# Nanobody designs against a bacterial ArsR/SmtB family transcription factor

Target, a bacterial ArsR/SmtB family metalloregulator: MDIDEGHGSRNADKGKASPIAGELEREDVVRRTAELFGVLSDPTRLKIINVLSRAELCVGDIAKTVGASDSAVSHQLRVLRNMKVVEHRREGKMALYSLRDKHIKRILEQGLGHVQE

Starting nanobody, numbered sequentially along its chain: DVQLQESGGGSVQAGGSLTLSCTASGLTSSPYIYGWYRQAPGKERELIATIIGESTPNYKDSVQGRFIITRDNTGDNTKSTVTLQMNRLKPEDTAVYYCNTRRVSSFRSTWGQGTRVTVSS

A model of the two together, with the target as the first chain:
């Protein structure tokens, strides 16, 4: 069996490392995953994500809602956008921010469940 | 504890209007995220309108321009009323409508009991 093809011989690979272990050893995937969780470890960023899970908003509206300055929120949105947690679109002169996909919302919901239990 | 009570549902002919009301009590001084959801028979519950503090309201495309969400601000931080004005109603708007809220700093929502809206052709 080829060592690196994700060990596609599924049932015959009884005593060997699983193909999934080879995939997880990819350095860039592991690094990007760790960076994502680092981005989620900040209370202010979590509040921004909570708000954007329910609404598409400009920087000013986010700032009012989370109780931070426009510049602080803009900085946090840049971090979140670089990690592909949020995206934006133009509407007139405003950039409107939203969550990029449903995975971030599910992660947030699981974290809430854990800390409540 | 936050409590929500919805009202204003009923039956109406297509093209008509209804106003739903959601009275929230037991609120704290923190900002709240308010939303209206609806669930049509055989479909998943969907978010159709959101208001957060004094921000510009957000709407699902299917209701944009027909529905208006508003929130009163009476100065009493323990209570609030969130309203959904529904205009030019269509049969596909038939659903149970739910009010929902959570604090910006909290990840737990409170749901209302739902109020039924039926739109006849």
């Amino acid at each position: 069996m080829d060592i690196d093809e994700g060990h596609g011989s599924r049932n015959a690979d009884k005593g060997k490392a699983s193909p999934i272990a080879g995939e997880l050893e990819r350095e860039d995937v592991v690094r990007r995953t760790a960076e994502l969780f680092g981005v989620l470890s900040d209370p202010t960023r979590l509040k921004i994500i909570n708000v954007l899970s329910r609404a598409e908003l400009c920087v000013g509206d986010i700032a009012k809602t989370v109780g931070a300055s426009d510049s602080a929120v803009s900085h946090q949105l840049r971090v979140l956008r670089n990690m592909k947690v949020v995206e934006h679109r133009r509407e007139g002169k405003m950039a409107l921010y939203s969550l990029r996909d449903k995975h971030i919302k599910r992660i947030l919901e699981q974290g809430l469940g854990h800390v409540q239990e | 504890d936050v409590q929500l009570q919805e009202s204003g549902g009923g039956s109406v002919q297509a093209g008509g209007s209804l106003t739903l009301s959601c009275t929230a009590s037991g609120l704290t001084s923190s900002p709240y995220i308010y939303g209206w959801y609806r669930q049509a028979p055989g479909k998943e519950r969907e978010l159709i309108a959101t208001i957060i503090g004094e921000s510009t309201p957000n709407y699902k495309d299917s209701v944009q321009g027909r529905f208006i969400i508003t929130r009163d601000n009476t100065g009493d931080n323990t209570k609030s009323t969130v309203t959904l004005q529904m205009n030019r109603l269509k049969p596909e708007d038939t659903a149970v409508y739910y009010c929902n809220t959570r604090r910006v700093s909290s990840f737990r929502s409170t749901w209302g009991q739902g109020t039924r809206v039926t739109v006849s052709s």

Every structure and every effect on binding described here comes from a prediction model, and none has been measured.

## Design 1: S105K

S105K, in CDR3, makes a much poorer predicted binder than the starting design, which remains the reference. The serine only grazes target K47 and N50, yet with lysine the model cannot place the nanobody reliably. Repulsion from K47 may contribute.

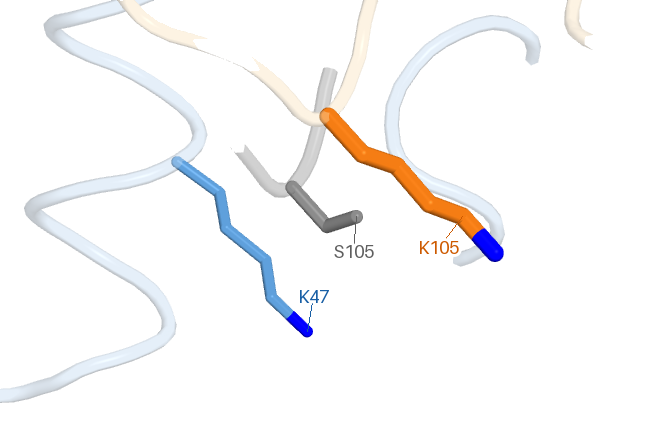
S105K beside target K47, with the old side chain gray, the new one orange and target residues blue. Here and below, any dashes link polar atoms that lie close in one sampled model; the text follows the consensus of the predictions, so the two can differ.

## Design 2: T50F/I52V/S109R

With T50F/I52V/S109R, computed binding falls sharply, and no dependable pose remains. In the reference, CDR2's T50 lies against target R54 and hydrogen-bonds to its backbone, I52 touches target V51 and T65, and CDR3's S109 hydrogen-bonds to R54. Added bulk and positive charge near R54 are plausible problems, but the mutations cannot be separated.

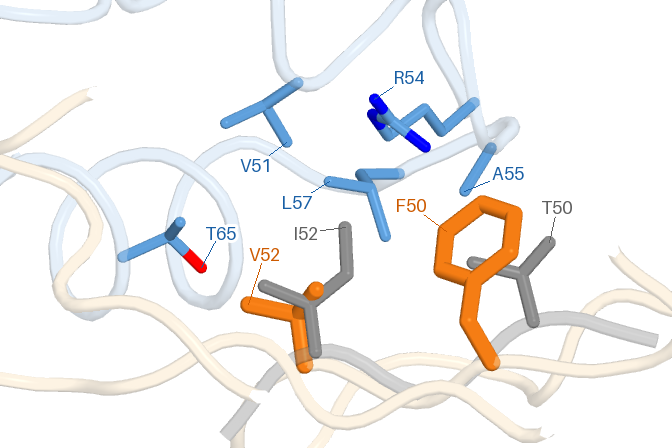
I52V and T50F with target V51, R54, A55, L57 and T65.

## Design 3: S105G

S105G ranks far below the reference, and its pose is uncertain. Glycine adds neither charge nor bulk, so repulsion cannot account for both substitutions here. The serine's faint contacts offer no explanation, though it may help shape CDR3.

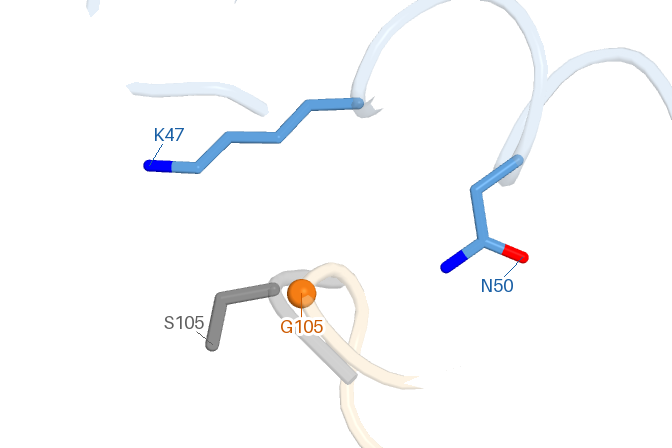
S105G near target K47 and N50.

## Design 4: R102L/S106R/R108S

The CDR3 mutations R102L/S106R/R108S leave computed binding about level, and the reference stays. Leucine at 102 gives up a hydrogen bond to target N50 but rests against target R54, removing a close pairing of positive charges. Position 106 loses its backbone hydrogen bond to N50, and 108 leaves target Q116. Gains and losses may cancel.

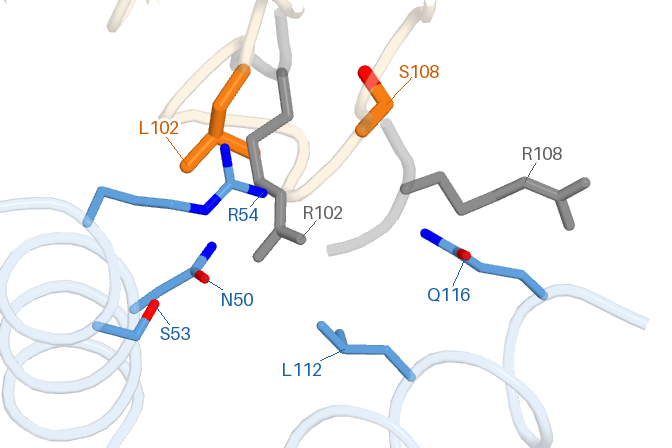
R102L and R108S with target N50, S53, R54, L112 and Q116.

## Design 5: T50R

T50R is far less likely to bind, by the model, which finds no convincing pose. The mutation replaces the small threonine that hydrogen-bonds to the backbone of target R54. As with phenylalanine, a large side chain may not fit here, and arginine also brings a like charge.

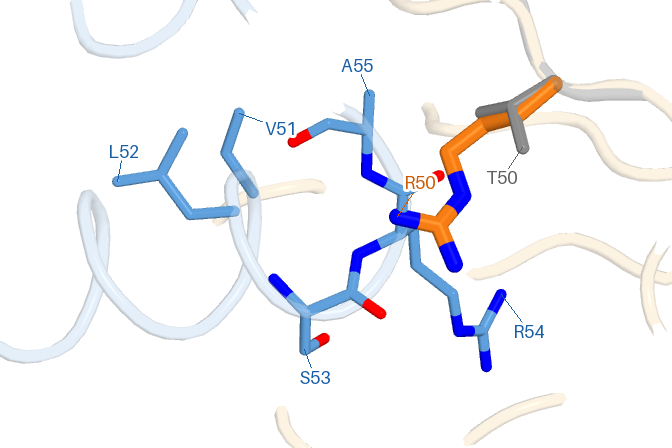
T50R, laid onto the reference pose, with target V51, L52, S53, R54 and A55.

## Design 6: R102E

R102E raises computed binding and becomes the reference. Glutamate keeps a hydrogen bond to target N50 and forms a salt bridge with target R54. Replacing repulsion with attraction probably explains the gain, even though the nanobody's Y37 and N100 lose their hydrogen bonds to R54. In CDR1, P31 now reaches target T65.

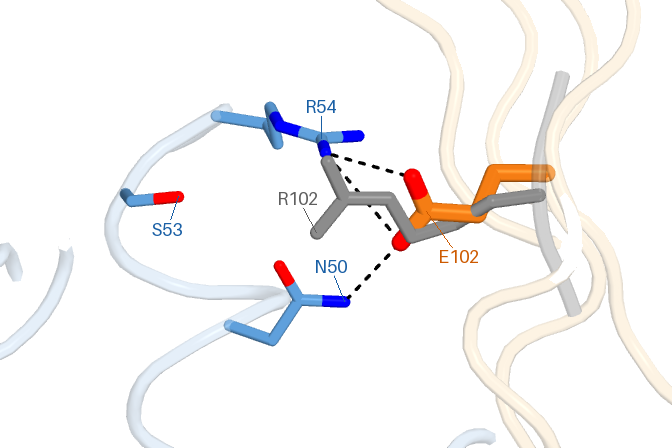
R102E with target N50, S53 and R54.

## Design 7: E102N

E102N ranks lower than the reference. Asparagine hydrogen-bonds to target R54, as the nanobody's N100 does once more, but the salt bridge and position 102's bond to target N50 are gone. Between these polar side chains, the charged one appears to suit R54 better.

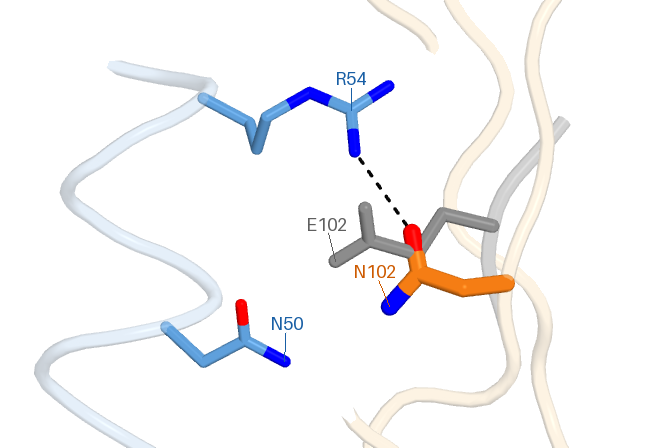
E102N with target N50 and R54.

## Design 8: S55I/S105D/F107Y

Computed binding goes down with S55I/S105D/F107Y, so the reference is unchanged. In CDR2, I55 meets target D61, while CDR3's D105 makes no lasting contact despite being opposite in charge to target K47. Y107 gains a backbone hydrogen bond to target Q116 but loses the phenylalanine's contacts with target L46 and L108. A hydroxyl may suit that greasy patch poorly, though any of the mutations could be responsible.

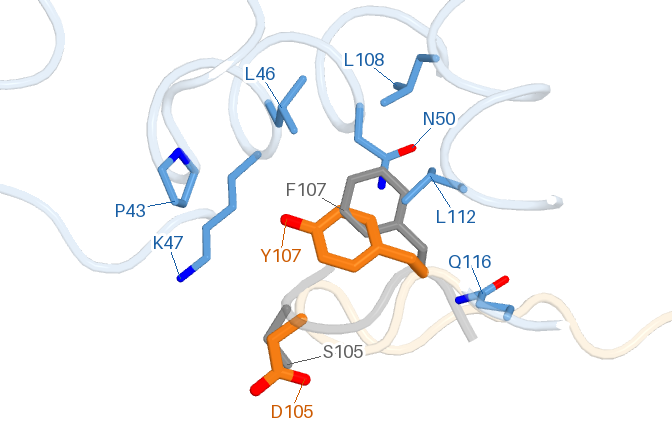
F107Y and S105D with target P43, L46, K47, N50, L108, L112 and Q116.

## Design 9: I52V/E102L/F107L

I52V/E102L/F107L is a better predicted binder and takes over as the reference. V52 keeps target T65 and exchanges V51 and A55 for L57. L107 holds the phenylalanine's contacts except target L108. L102 trades the salt bridge for packing against target R54, to which the nanobody's N100 hydrogen-bonds again. An arginine's long side chain can evidently take a nonpolar neighbor, although no single mutation can claim the gain.

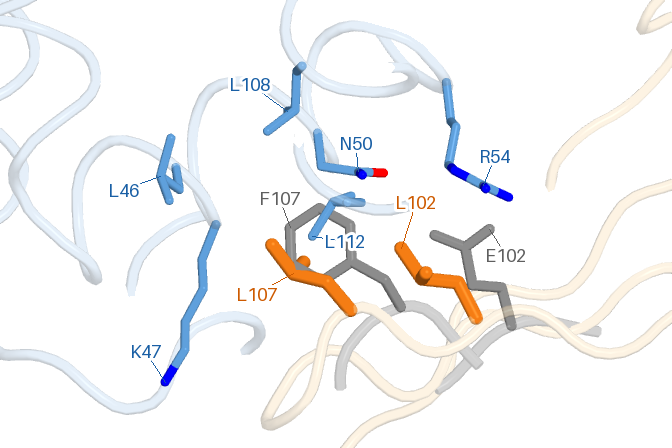
F107L and E102L with target L46, K47, N50, R54, L108 and L112.

## Design 10: Y34F/G53L/T56I

Y34F/G53L/T56I ranks higher and is carried forward as the reference. None of these positions had a steady target contact, and CDR1's F34 still has none. In CDR2, L53 now lies against target D61, K64 and T65, and I56 against target L57 and D61. This wider contact, presumably using the carbon portions of the polar side chains, is the likeliest source of the gain, though it is not tested separately.

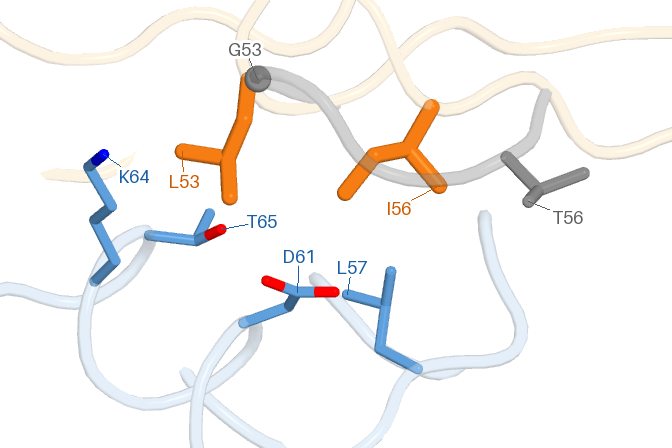
G53L and T56I with target L57, D61, K64 and T65.

## Design 11: L102P/V104P/S105G

By the model, L102P/V104P/S105G is much less likely to bind than the reference. P102 still touches target R54 but not N50, P104 loses the valine's hold on target V51, T65 and V66, and G105 has no stable contact. The prolines may distort CDR3, but S105G was already strongly unfavorable alone in the starting design.

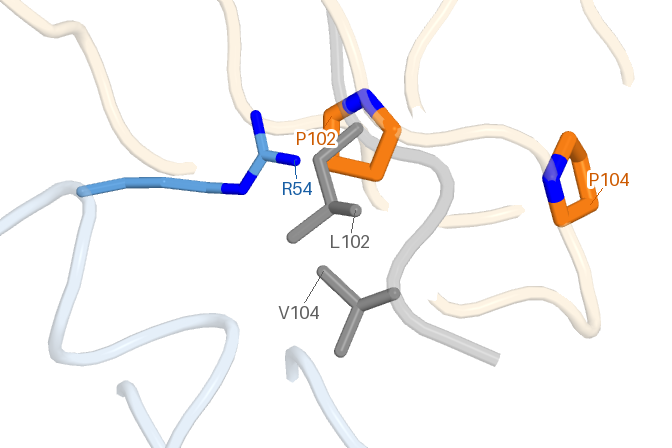
V104P and L102P near target R54, with the reference nanobody laid onto the new pose.

## Design 12: V52I/I56T/L102R

V52I/I56T/L102R sends computed binding steeply down and leaves no reliable pose. All are returns to starting residues. They remove the isoleucine that covers target L57 and D61, enlarge position 52 and put a positive charge back beside target R54. The starting design accommodates these residues, so their effect seems to depend on the mutations around them.

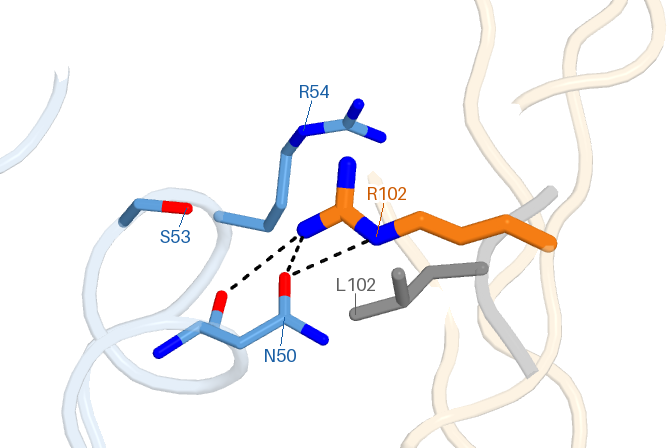
L102R with target N50, S53 and R54.

## Design 13: P31D/V52L/L102I

P31D/V52L/L102I is a far poorer predicted binder than the reference. D31 loses the proline's contact with target T65, L52 shifts from target L57 and T65 to A55, and I102 keeps target R54 but loses N50. The changes at 52 and 102 preserve hydrophobicity, so shape may matter there, although P31D could also account for the drop.

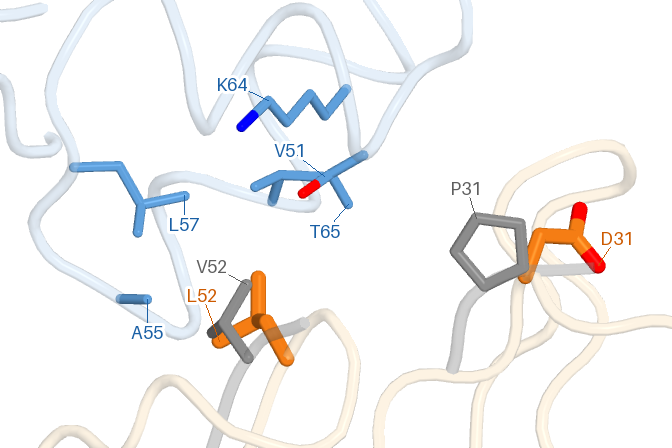
V52L and P31D with target V51, A55, L57, K64 and T65.

## Design 14: T50M/V52T/V104T

T50M/V52T/V104T ranks much lower, with no trustworthy pose. Threonine resembles valine in shape but would bring a hydroxyl to target L57 from position 52, and to target V51 and V66 from position 104. Burying those hydroxyls may be costly, and methionine again enlarges position 50 beside target R54.

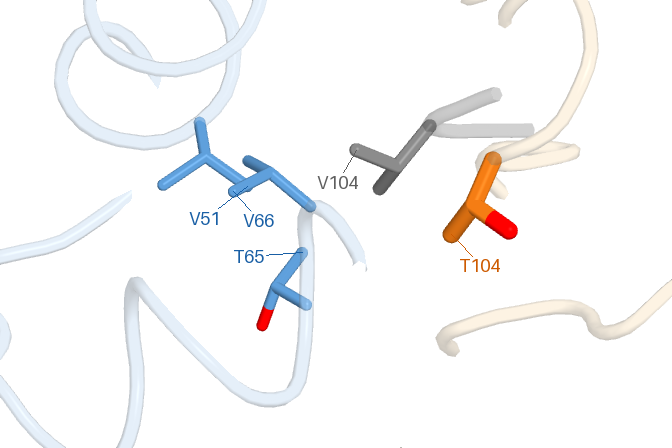
V104T with target V51, T65 and V66.

## Design 15: I56F/N58Y/N100L

Computed binding drops heavily with I56F/N58Y/N100L, and the model settles on no clear pose. In the reference, CDR2's N58 touches target A55 and hydrogen-bonds to the backbone of E56, while CDR3's N100 hydrogen-bonds to target R54. Replacing these asparagines may cost those bonds, and rings at 56 and 58 may crowd the target's A55–L57 loop.

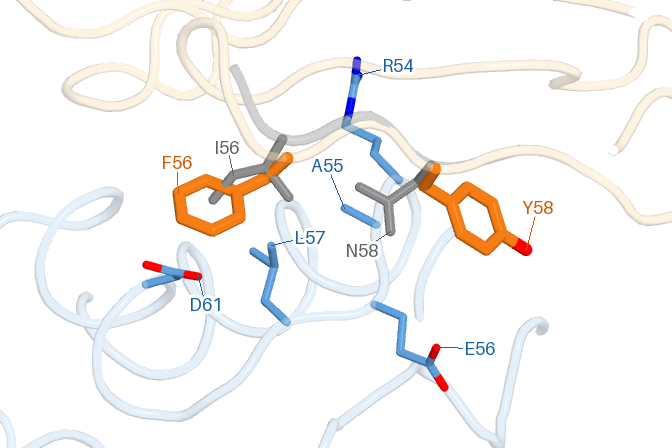
N58Y and I56F, laid onto the reference pose, with target R54, A55, E56, L57 and D61.

## Design 16: V52I/I56S/N58S

V52I/I56S/N58S ranks well below the reference. I52 keeps target L57 but loses T65, S56 no longer reaches target L57 or D61, and S58 touches target A55 without bonding to the E56 backbone. The serines appear too short to do the work of the residues they replace.

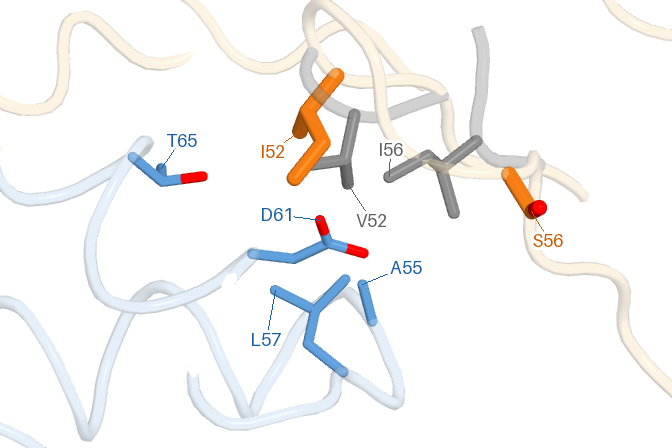
V52I and I56S with target A55, L57, D61 and T65.

## The resulting nanobody

Design 10 is the best overall and a far better predicted binder than the start, with a confidently modelled interface. It differs from the start by Y34F/I52V/G53L/T56I/R102L/F107L.

Final sequence: DVQLQESGGGSVQAGGSLTLSCTASGLTSSPYIFGWYRQAPGKERELIATIVLESIPNYKDSVQGRFIITRDNTGDNTKSTVTLQMNRLKPEDTAVYYCNTLRVSSLRSTWGQGTRVTVSS

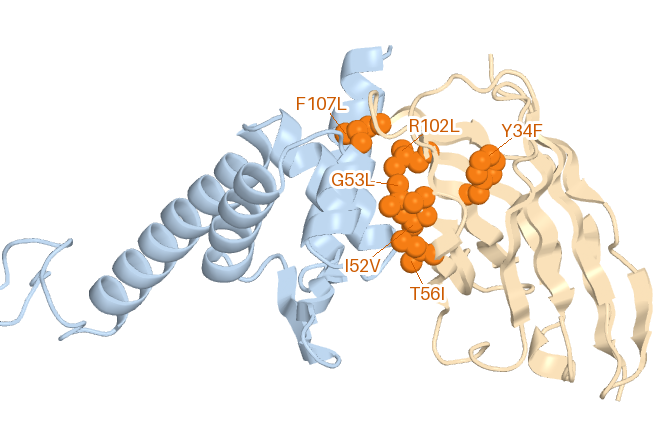
The final complex, with the target pale blue, the nanobody pale orange and the side chains that differ from the start as orange spheres.

## What the predictions favor

Target R54 is the center of the modelled interface. The nanobody's I33, L47, T50 and L102 surround it, with hydrogen bonds from T50 and N100. The predictions favor keeping the small threonine at 50, as every larger replacement ranks far lower. At 102, glutamate beats both arginine and asparagine in direct comparisons, and leucine serves in the best design.

Elsewhere, the predictions favor moderately sized nonpolar side chains. The nanobody's V104 covers target V51, T65 and V66, and L107 covers target L46, K47, N50 and L112. In CDR2, V52, L53 and I56 spread across target L57, D61, K64 and T65, while N58 bonds to the target's E56 backbone. Support for these choices comes from combined mutations, so individual contributions are uncertain.

The predictions argue against positive charge beside target R54 and, more tentatively, against hydroxyls or prolines at the nonpolar contacts. They also favor leaving the nanobody's S105 alone: it hardly meets the target, yet every design that replaces it ranks lower.